Client: The target is a DUF2442 domain-containing protein, and the binder is a nanobody, numbered sequentially along its chain rather than by an antibody scheme.

Target: MKLNEAVAVRYRRETKAVVVSFADGSQSSWPVRLLEMTKRTDDGYVAIAPNDDELSAVELFGSDAIVWDELGQIFRIEDLQNHIYGRKAWMESLSASVVS

Starting design: DVQLQESGGGSVQAGGSLTLSCTASGLDLKTRIVGWYRQAPGKERELIATILPKGSTYYKDSVQGRFIITRDNTGDNTKSTVTLQMNRLKPEDTAVYYCNTKRKGSTVYTWGQGTRVTVSS

Backbone model:
Amino acid sequence: MKLNEAVAVRYRRETKAVVVSFADGSQSSWPVRLLEMTKRTDDGYVAIAPNDDELSAVELFGSDAIVWDELGQIFRIEDLQNHIYGRKAWMESLSASVVS
Amino acid sequence: DVQLQESGGGSVQAGGSLTLSCTASGLDLKTRIVGWYRQAPGKERELIATILPKGSTYYKDSVQGRFIITRDNTGDNTKSTVTLQMNRLKPEDTAVYYCNTKRKGSTVYTWGQGTRVTVSS
């Protein structure tokens, strides 16, 4: 099966989600609240909550990653497609908040 | 018209180290997103490490802790170099390695010729 290449990315304020468009015309959408957003400090990385203007600056790096340069954030599209949105501790916190 | 050049490849025994370099004619890498990719025989090219203009880095899990991407800021904006320090190399790391860059807000980028890395057990 051929790799379905990402060709565009945008942030939608209405849904608070990043949307990736693929060469076959399909799209994938991820609410930003799922993504582990951090910034580097002298003591390591701390969580941030970017606003809509900051989130709108998302860009595509090749067909492989989405990037917020001003926020220092990179998410590989393959990871997002496999439901990997951050480090292990972040992923565990997301699982704990899901109620069936 | 932009030409990327990868260098530093070669053959090493498992457990060894190599340093790859990425340079560019006609552009300054300091202000760009730079990624290292690799393509093993019979496989698709994969992104393994990325450095952002402001210095944040990301690594694929398979190389995390062993590979280090850095940007050498020598003070001349036309001579920035991005390097990939590869430590504790494994036979699975055998591949042709490429760097690539992207201007912020652009979808156009240029592939270099690559540099071959062979890791023997």
């Amino acid at each position: 099966m051929k790799l379905n290449e990402a060709v565009a990315v945008r942030y939608r304020r209405e849904t608070k989600a990043v949307v990736v468009s693929f060469a076959d015309g399909s799209q994938s959408s991820w609410p930003v609240r799922l993504l582990e957003m951090t910034k580097r400090t002298d003591d390591g990385y701390v969580a941030i909550a970017p606003n809509d203007d900051e989130l709108s600056a998302v860009e595509l790096f090749g067909s492989d990653a989405i990037v917020w340069d001003e926020l220092g954030q990179i998410f590989r599209i393959e990871d997002l497609q496999n439901h990997i949105y951050g480090r292990k501790a972040w992923m565990e916190s997301l699982s704990a908040s899901v109620v069936s | 018209d932009v030409q990327l050049q990868e260098s530093g490849g070669g053959s090493v025994q498992a457990g060894g180290s190599l340093t790859l370099s990425c340079t560019a004619s006609g552009l300054d890498l300091k202000t760009r997103i730079v990624g290292w990719y690799r393509q093993a025989p019979g496989k698709e090219r994969e992104l393994i490490a990325t450095i952002l203009p402001k210095g944040s880095t990301y690594y694929k899990d398979s190389v995390q802790g062993r590979f280090i991407i850095t940007r050498d800021n020598t003070g001349d904006n036309t001579k920035s170099t991005v390097t990939l320090q590869m430590n504790r190399l494994k036979p699975e790391d055998t591949a042709v390695y490429y760097c690539n860059t992207k201007r912020k807000g652009s979808t156009v980028y240029t592939w270099g010729q690559g540099t071959r890395v062979t890791v023997s057990s």

How does the nanobody sit?

Consultant: Every structure and binding effect here comes from computation, not measurement. The nanobody lies across several target strands. Its I33 in CDR1, Y37 and L47 in the framework, and K102 in CDR3 gather around target F61. In CDR2, T50, L52 and Y58 rest against target I74, while P53 touches target D69. Binder K54 and K104 form salt bridges with target E70.

Client: What does T50Y do in CDR2?

Consultant: It is expected to hurt. Tyrosine touches target I74 as threonine does, and CDR3 gains some packing, but binder L52, K54 and Y58 lose contacts with target V67, E70 and I74, respectively. The ring probably crowds its neighbors. The starting design remains the baseline.

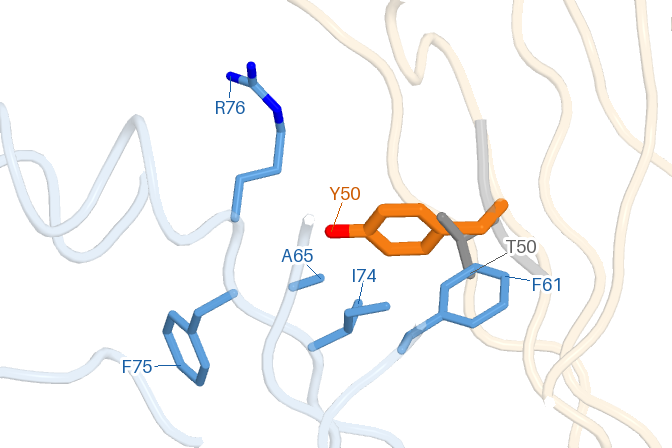
Binder T50Y near target F61, I74 and R76, with the old side chain gray, the new one orange and target residues blue. Each close-up shows one of several predicted models, with close polar atoms joined by dashes; the discussion ignores those that don't recur across predictions.

Client: And R103K, in CDR3?

Consultant: Predicted binding is stronger. Either side chain only grazes target E59, so the effect seems indirect. The new contacts center on target D69, which gains packing from binder L52, a hydrogen bond from the K54 backbone and a salt bridge from K104. This variant becomes the baseline.

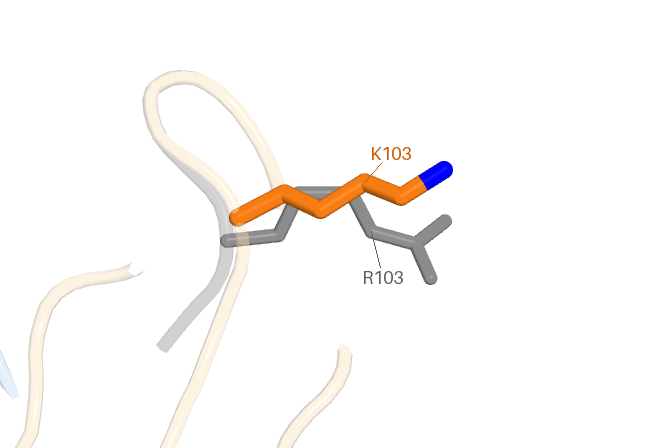
Binder R103K, with no target residue close enough to be drawn.

Client: What about K104A next door?

Consultant: That weakens predicted binding. Alanine still touches target D69 but cannot form lysine's salt bridges to D69 and E70, and binder L52 and K54 lose their D69 contacts too. This acidic patch appears to favor a positive partner, so K104 stays.

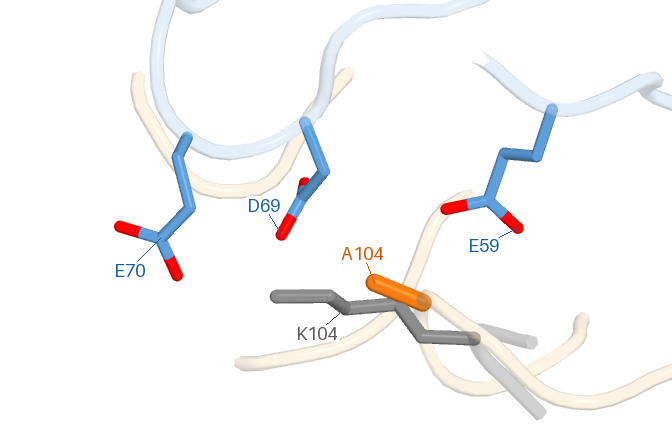
Binder K104A beside target E59, D69 and E70.

Client: How does T50V fare?

Consultant: Predicted binding is about the same. Valine resembles threonine in shape and keeps the contact with target I74, which suggests the hydroxyl is dispensable. Binder Y109 adds a hydrogen bond to the target's L60 backbone without evident benefit. The baseline keeps T50.

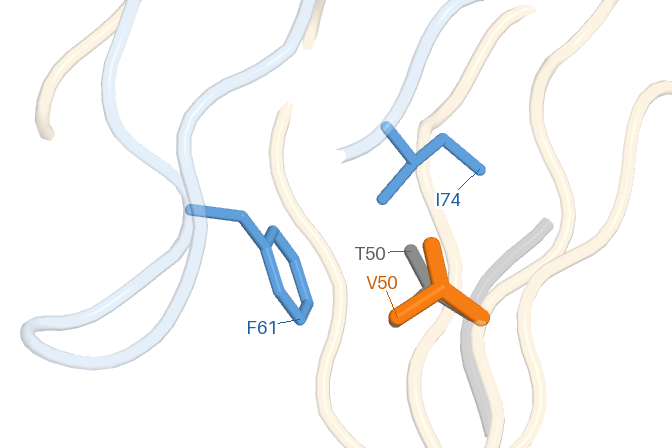
Binder T50V with target F61 and I74.

Client: What happens with Y109R in CDR3?

Consultant: Predicted binding is weaker. Tyrosine lies against target F61 and G62 and hydrogen-bonds to the G62 backbone, whereas the flexible arginine finds no lasting contact. Other contacts shift both ways, with binder L52, for example, trading target V67 and D69 for Q73. Y109 stays.

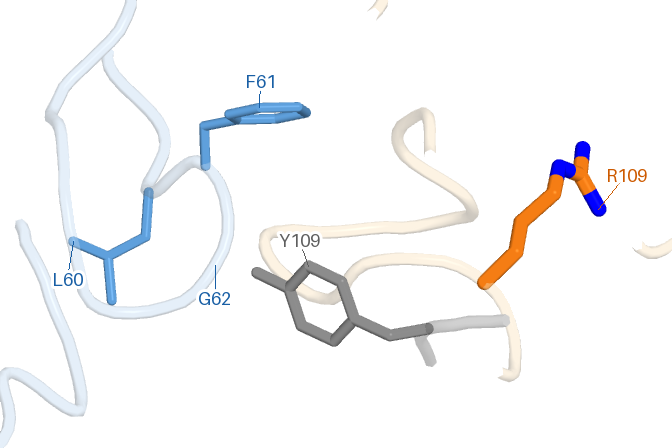
Binder Y109R near target L60, F61 and G62.

Client: And S56K, in CDR2?

Consultant: This substitution is expected to hurt. Serine's short hydroxyl group hydrogen-bonds to the backbone of target G72. Lysine touches G72 but loses that bond, a likely cause of the decline. Binder Y37 also parts from target F61, and binder L52 and K54 from target D69. Serine is retained.

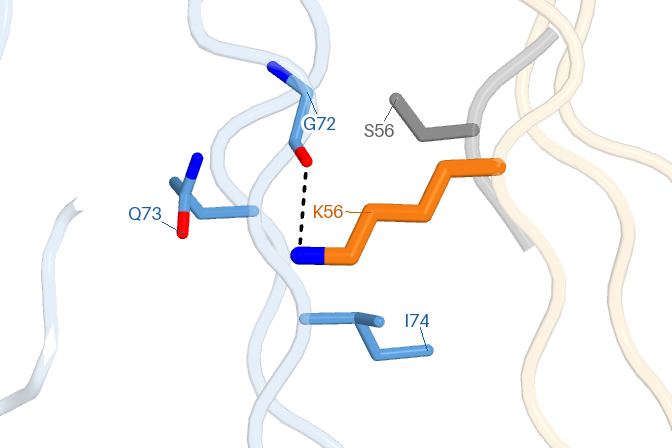
Binder S56K alongside target G72, Q73 and I74.

Client: What does T57V do?

Consultant: It leaves predicted binding essentially unchanged. Both residues merely brush target I74, so exchanging a hydroxyl for a methyl at this CDR2 position has little to act on. The baseline stands.

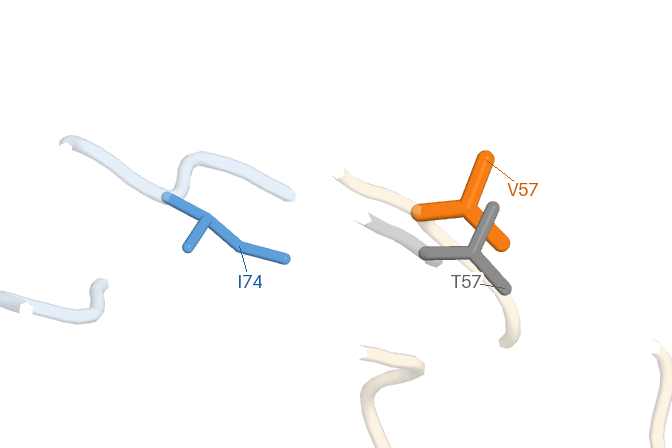
Binder T57V with target I74.

Client: How about L52R, also in CDR2?

Consultant: Predicted binding is far weaker. Leucine nestles among target V67, D69, G72 and I74, while the arginine variant has no reliable placement on the target. Its contacts therefore cannot be read, but a long, charged side chain plausibly suits this largely nonpolar spot poorly. L52 stays.

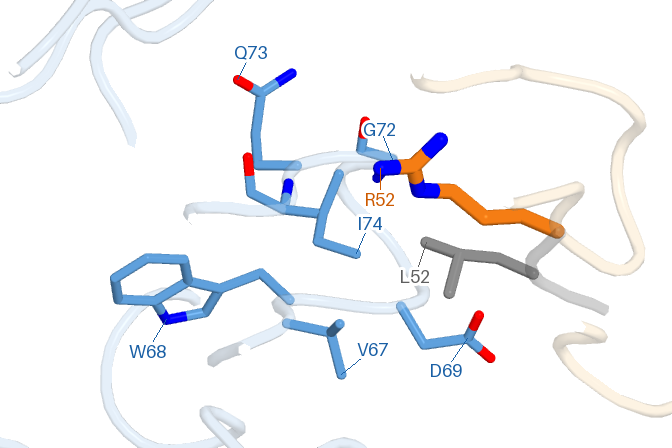
Binder L52R with target V67, D69, G72 and I74.

Client: What comes of Y58W?

Consultant: It is expected to hurt. In the baseline, this CDR2 tyrosine leans on target I74 and R76 and hydrogen-bonds to D79. Tryptophan keeps the packing without the bond. Either that loss or the extra bulk could be responsible, and this variant alone cannot separate them. It is set aside.

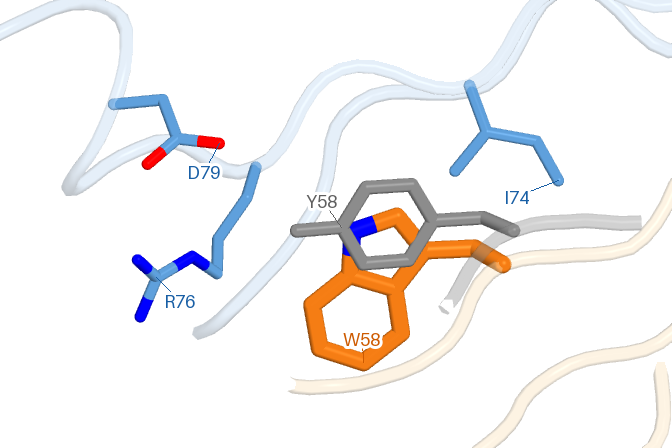
Binder Y58W beside target I74, R76 and D79.

Client: And L52V?

Consultant: Predicted binding becomes much weaker. Valine is hydrophobic too, but it gives up leucine's packing and only skims target D69. Binder K54 and K104 lose contacts with D69, as does binder N100 with target F61. Reach apparently matters as well as nonpolar character, and leucine is kept.

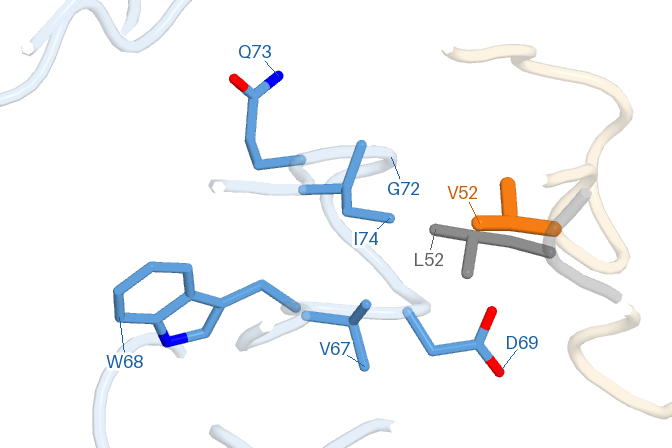
Binder L52V near target V67, D69, G72 and I74.

Client: What about Y58S?

Consultant: That is expected to help. Serine keeps the contact with target I74 while giving up R76 and D79. The backbone of binder L47 now hydrogen-bonds to target R76, and binder K60 forms a salt bridge with target E78, although binder L52 and K54 lose their D69 contacts. Removing the ring may let the framework settle against the target, which would make bulk the likelier problem with tryptophan. Y58S joins R103K in the baseline.

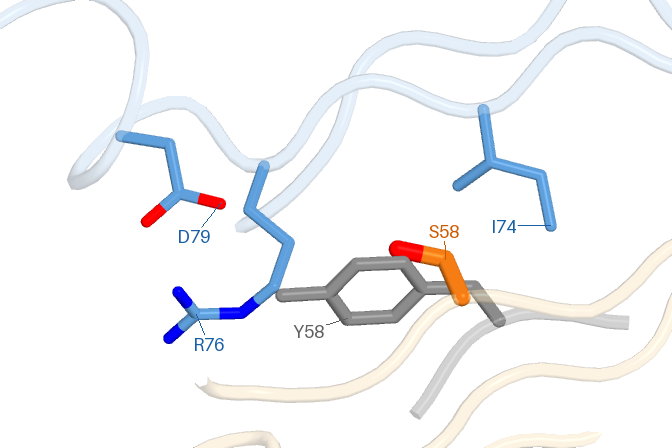
Binder Y58S with target I74, R76 and D79.

Client: How does L52D compare with that baseline?

Consultant: It is expected to hurt badly. Leucine's packing against target V67, G72 and I74 gives way to a complex too uncertain to interpret. Aspartate is short and negative, presumably a poor match for a nonpolar surface beside target D69. It is not carried forward.

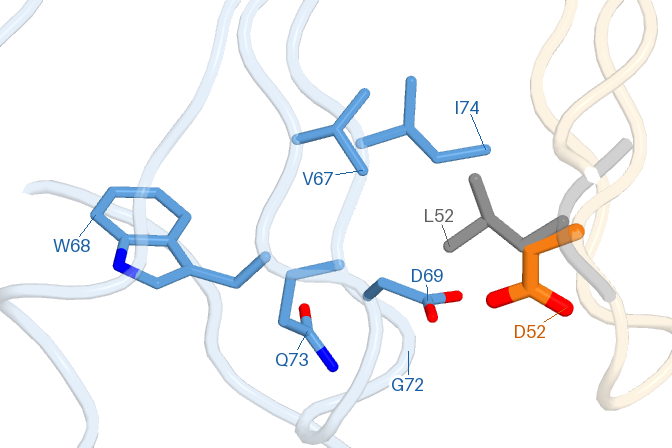
Binder L52D laid onto the earlier design's pose, with target V67, D69, G72 and I74.

Client: And Y59D, at the end of CDR2?

Consultant: Predicted binding is weaker. Tyrosine has only a glancing contact with target R76, and aspartate has no stable one. However, the salt bridge from binder K60 to target E78 disappears, so the tyrosine may help position its neighbor, or the new negative charge may distract it. Y59 stays.

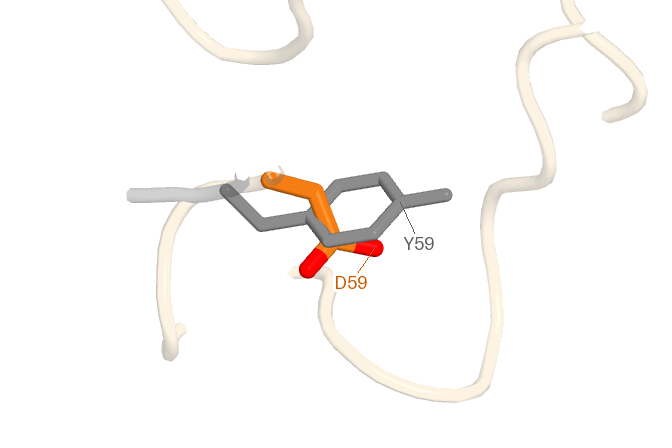
Binder Y59D, with no target residue near enough to be shown.

Client: What does T50R do?

Consultant: It makes predicted binding far weaker. Threonine sits against target I74, but with arginine no dependable binding arrangement emerges. Taken with the tyrosine and valine results, this suggests room for only a compact side chain. T50 remains.

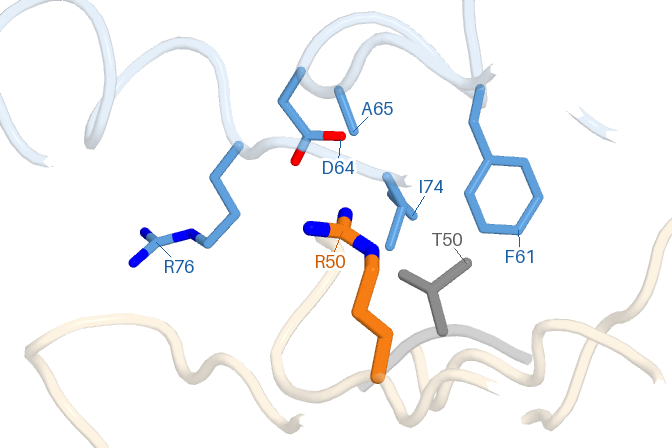
Binder T50R with target F61, D64, I74 and R76.

Client: How does L52Y turn out?

Consultant: Predicted binding is much weaker. The nanobody adopts a different pose, in which tyrosine meets target R76 instead of V67, G72 and I74. The ring probably cannot fit where leucine does, and the baseline is unchanged.

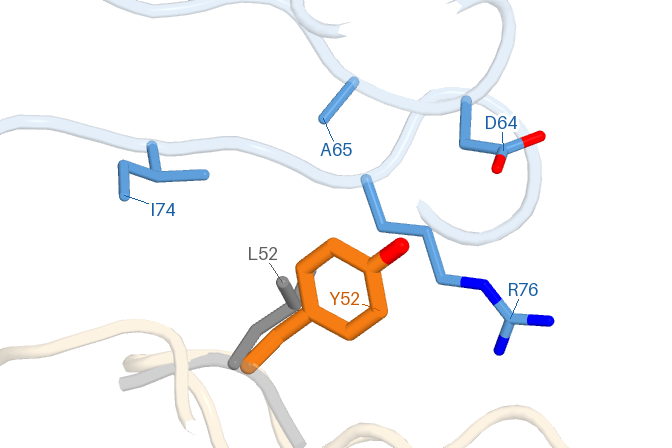
Binder L52Y, with the old binder laid onto the new pose near target D64, A65, I74 and R76.

Client: What if Y109R is made on the present baseline?

Consultant: It is again expected to hurt. This time arginine keeps the packing against target F61 and G62 and adds a salt bridge to D64, but it lacks tyrosine's hydrogen bond to the G62 backbone. Packing elsewhere is both gained and lost. A new charge pair evidently need not make up for a well-placed ring and hydroxyl, so Y109 stays.

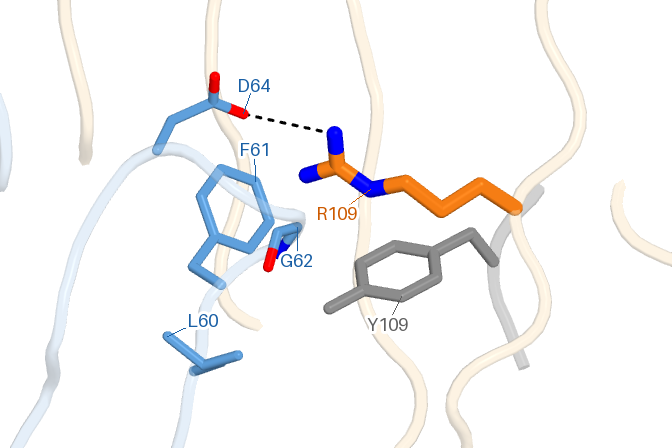
Binder Y109R near target L60, F61, G62 and D64.

Client: And I33V, in CDR1?

Consultant: No real change in binding is predicted. The shorter valine still reaches target F61, and the contacts gained and lost elsewhere appear to balance. The baseline keeps isoleucine.

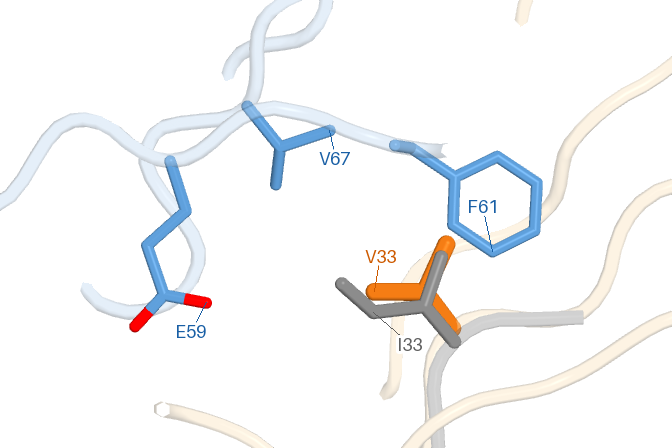
Binder I33V with target E59, F61 and V67.

Client: What about P53T, in CDR2?

Consultant: Predicted binding is stronger. Proline simply rests against target D69. Threonine keeps that contact and hydrogen-bonds to D69 through both backbone and side chain, offering an amide hydrogen and a hydroxyl that proline lacks. Binder L52 also regains its D69 contact. P53T enters the baseline.

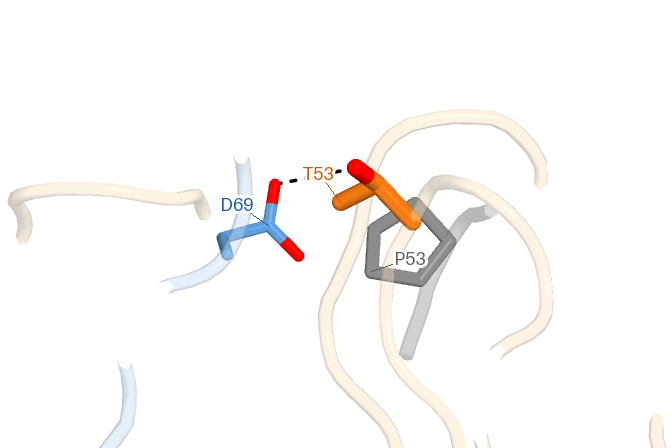
Binder P53T beside target D69.

Client: And T53Y at that same position?

Consultant: That is expected to hurt a great deal. The backbone hydrogen bond to target D69 survives, but the side-chain bond and packing vanish. Binder K104 also loses its packing against D69, and binder L47 its bond to target R76. A free backbone amide seems insufficient when the side chain is bulky and holds its hydroxyl far away. T53 stays.

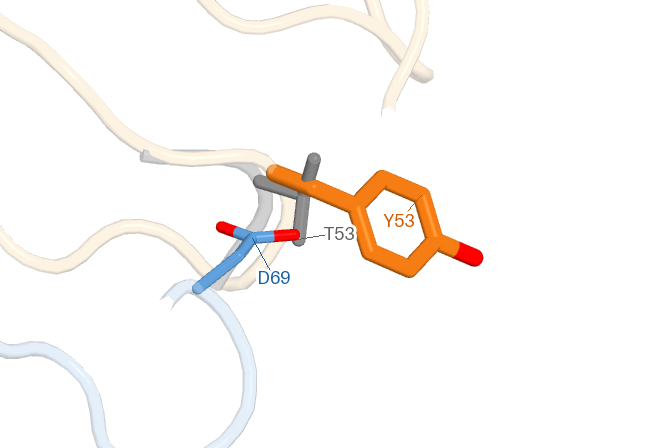
Binder T53Y beside target D69.

Client: Which design comes out best overall?

Consultant: The one carrying R103K, Y58S and P53T. Its predicted binding is far stronger than the starting design's, and its interface is modelled with confidence.

Final design: DVQLQESGGGSVQAGGSLTLSCTASGLDLKTRIVGWYRQAPGKERELIATILTKGSTSYKDSVQGRFIITRDNTGDNTKSTVTLQMNRLKPEDTAVYYCNTKKKGSTVYTWGQGTRVTVSS

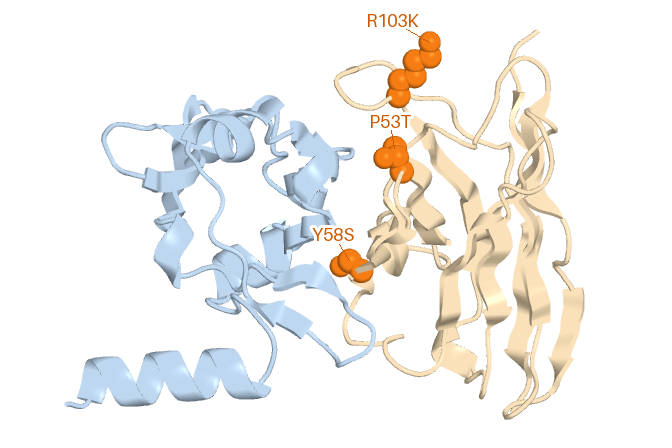
The whole final complex, with the target pale blue, the binder pale orange and the side chains from P53T, Y58S and R103K as orange spheres.

Client: So what does this target want from a binder?

Consultant: The predictions favor a closely fitted CDR2 over target V67, G72 and I74. Binder position 52 wants leucine, since the shorter, aromatic and charged replacements all weaken predicted binding sharply. Around it, small side chains do best: threonine or valine at 50, serine at 56 to bond with the target backbone, and serine rather than a ring at 58.

At the target's acidic D69 and E70, they favor hydrogen-bond donors and positive charge, supplied by binder T53, K54 and K104, with K103 apparently helping indirectly. Around target F61, they favor keeping the packing from binder Y37, L47 and Y109, with isoleucine or valine at 33.

The things to avoid in the binder are bulk at 50, 53 and 58, aspartate at 59, and removal of the lysine at 104. Although the site is acidic, added positive charge is expected to hurt at 50, 52, 56 and 109, where shape and specific hydrogen bonds appear to matter more.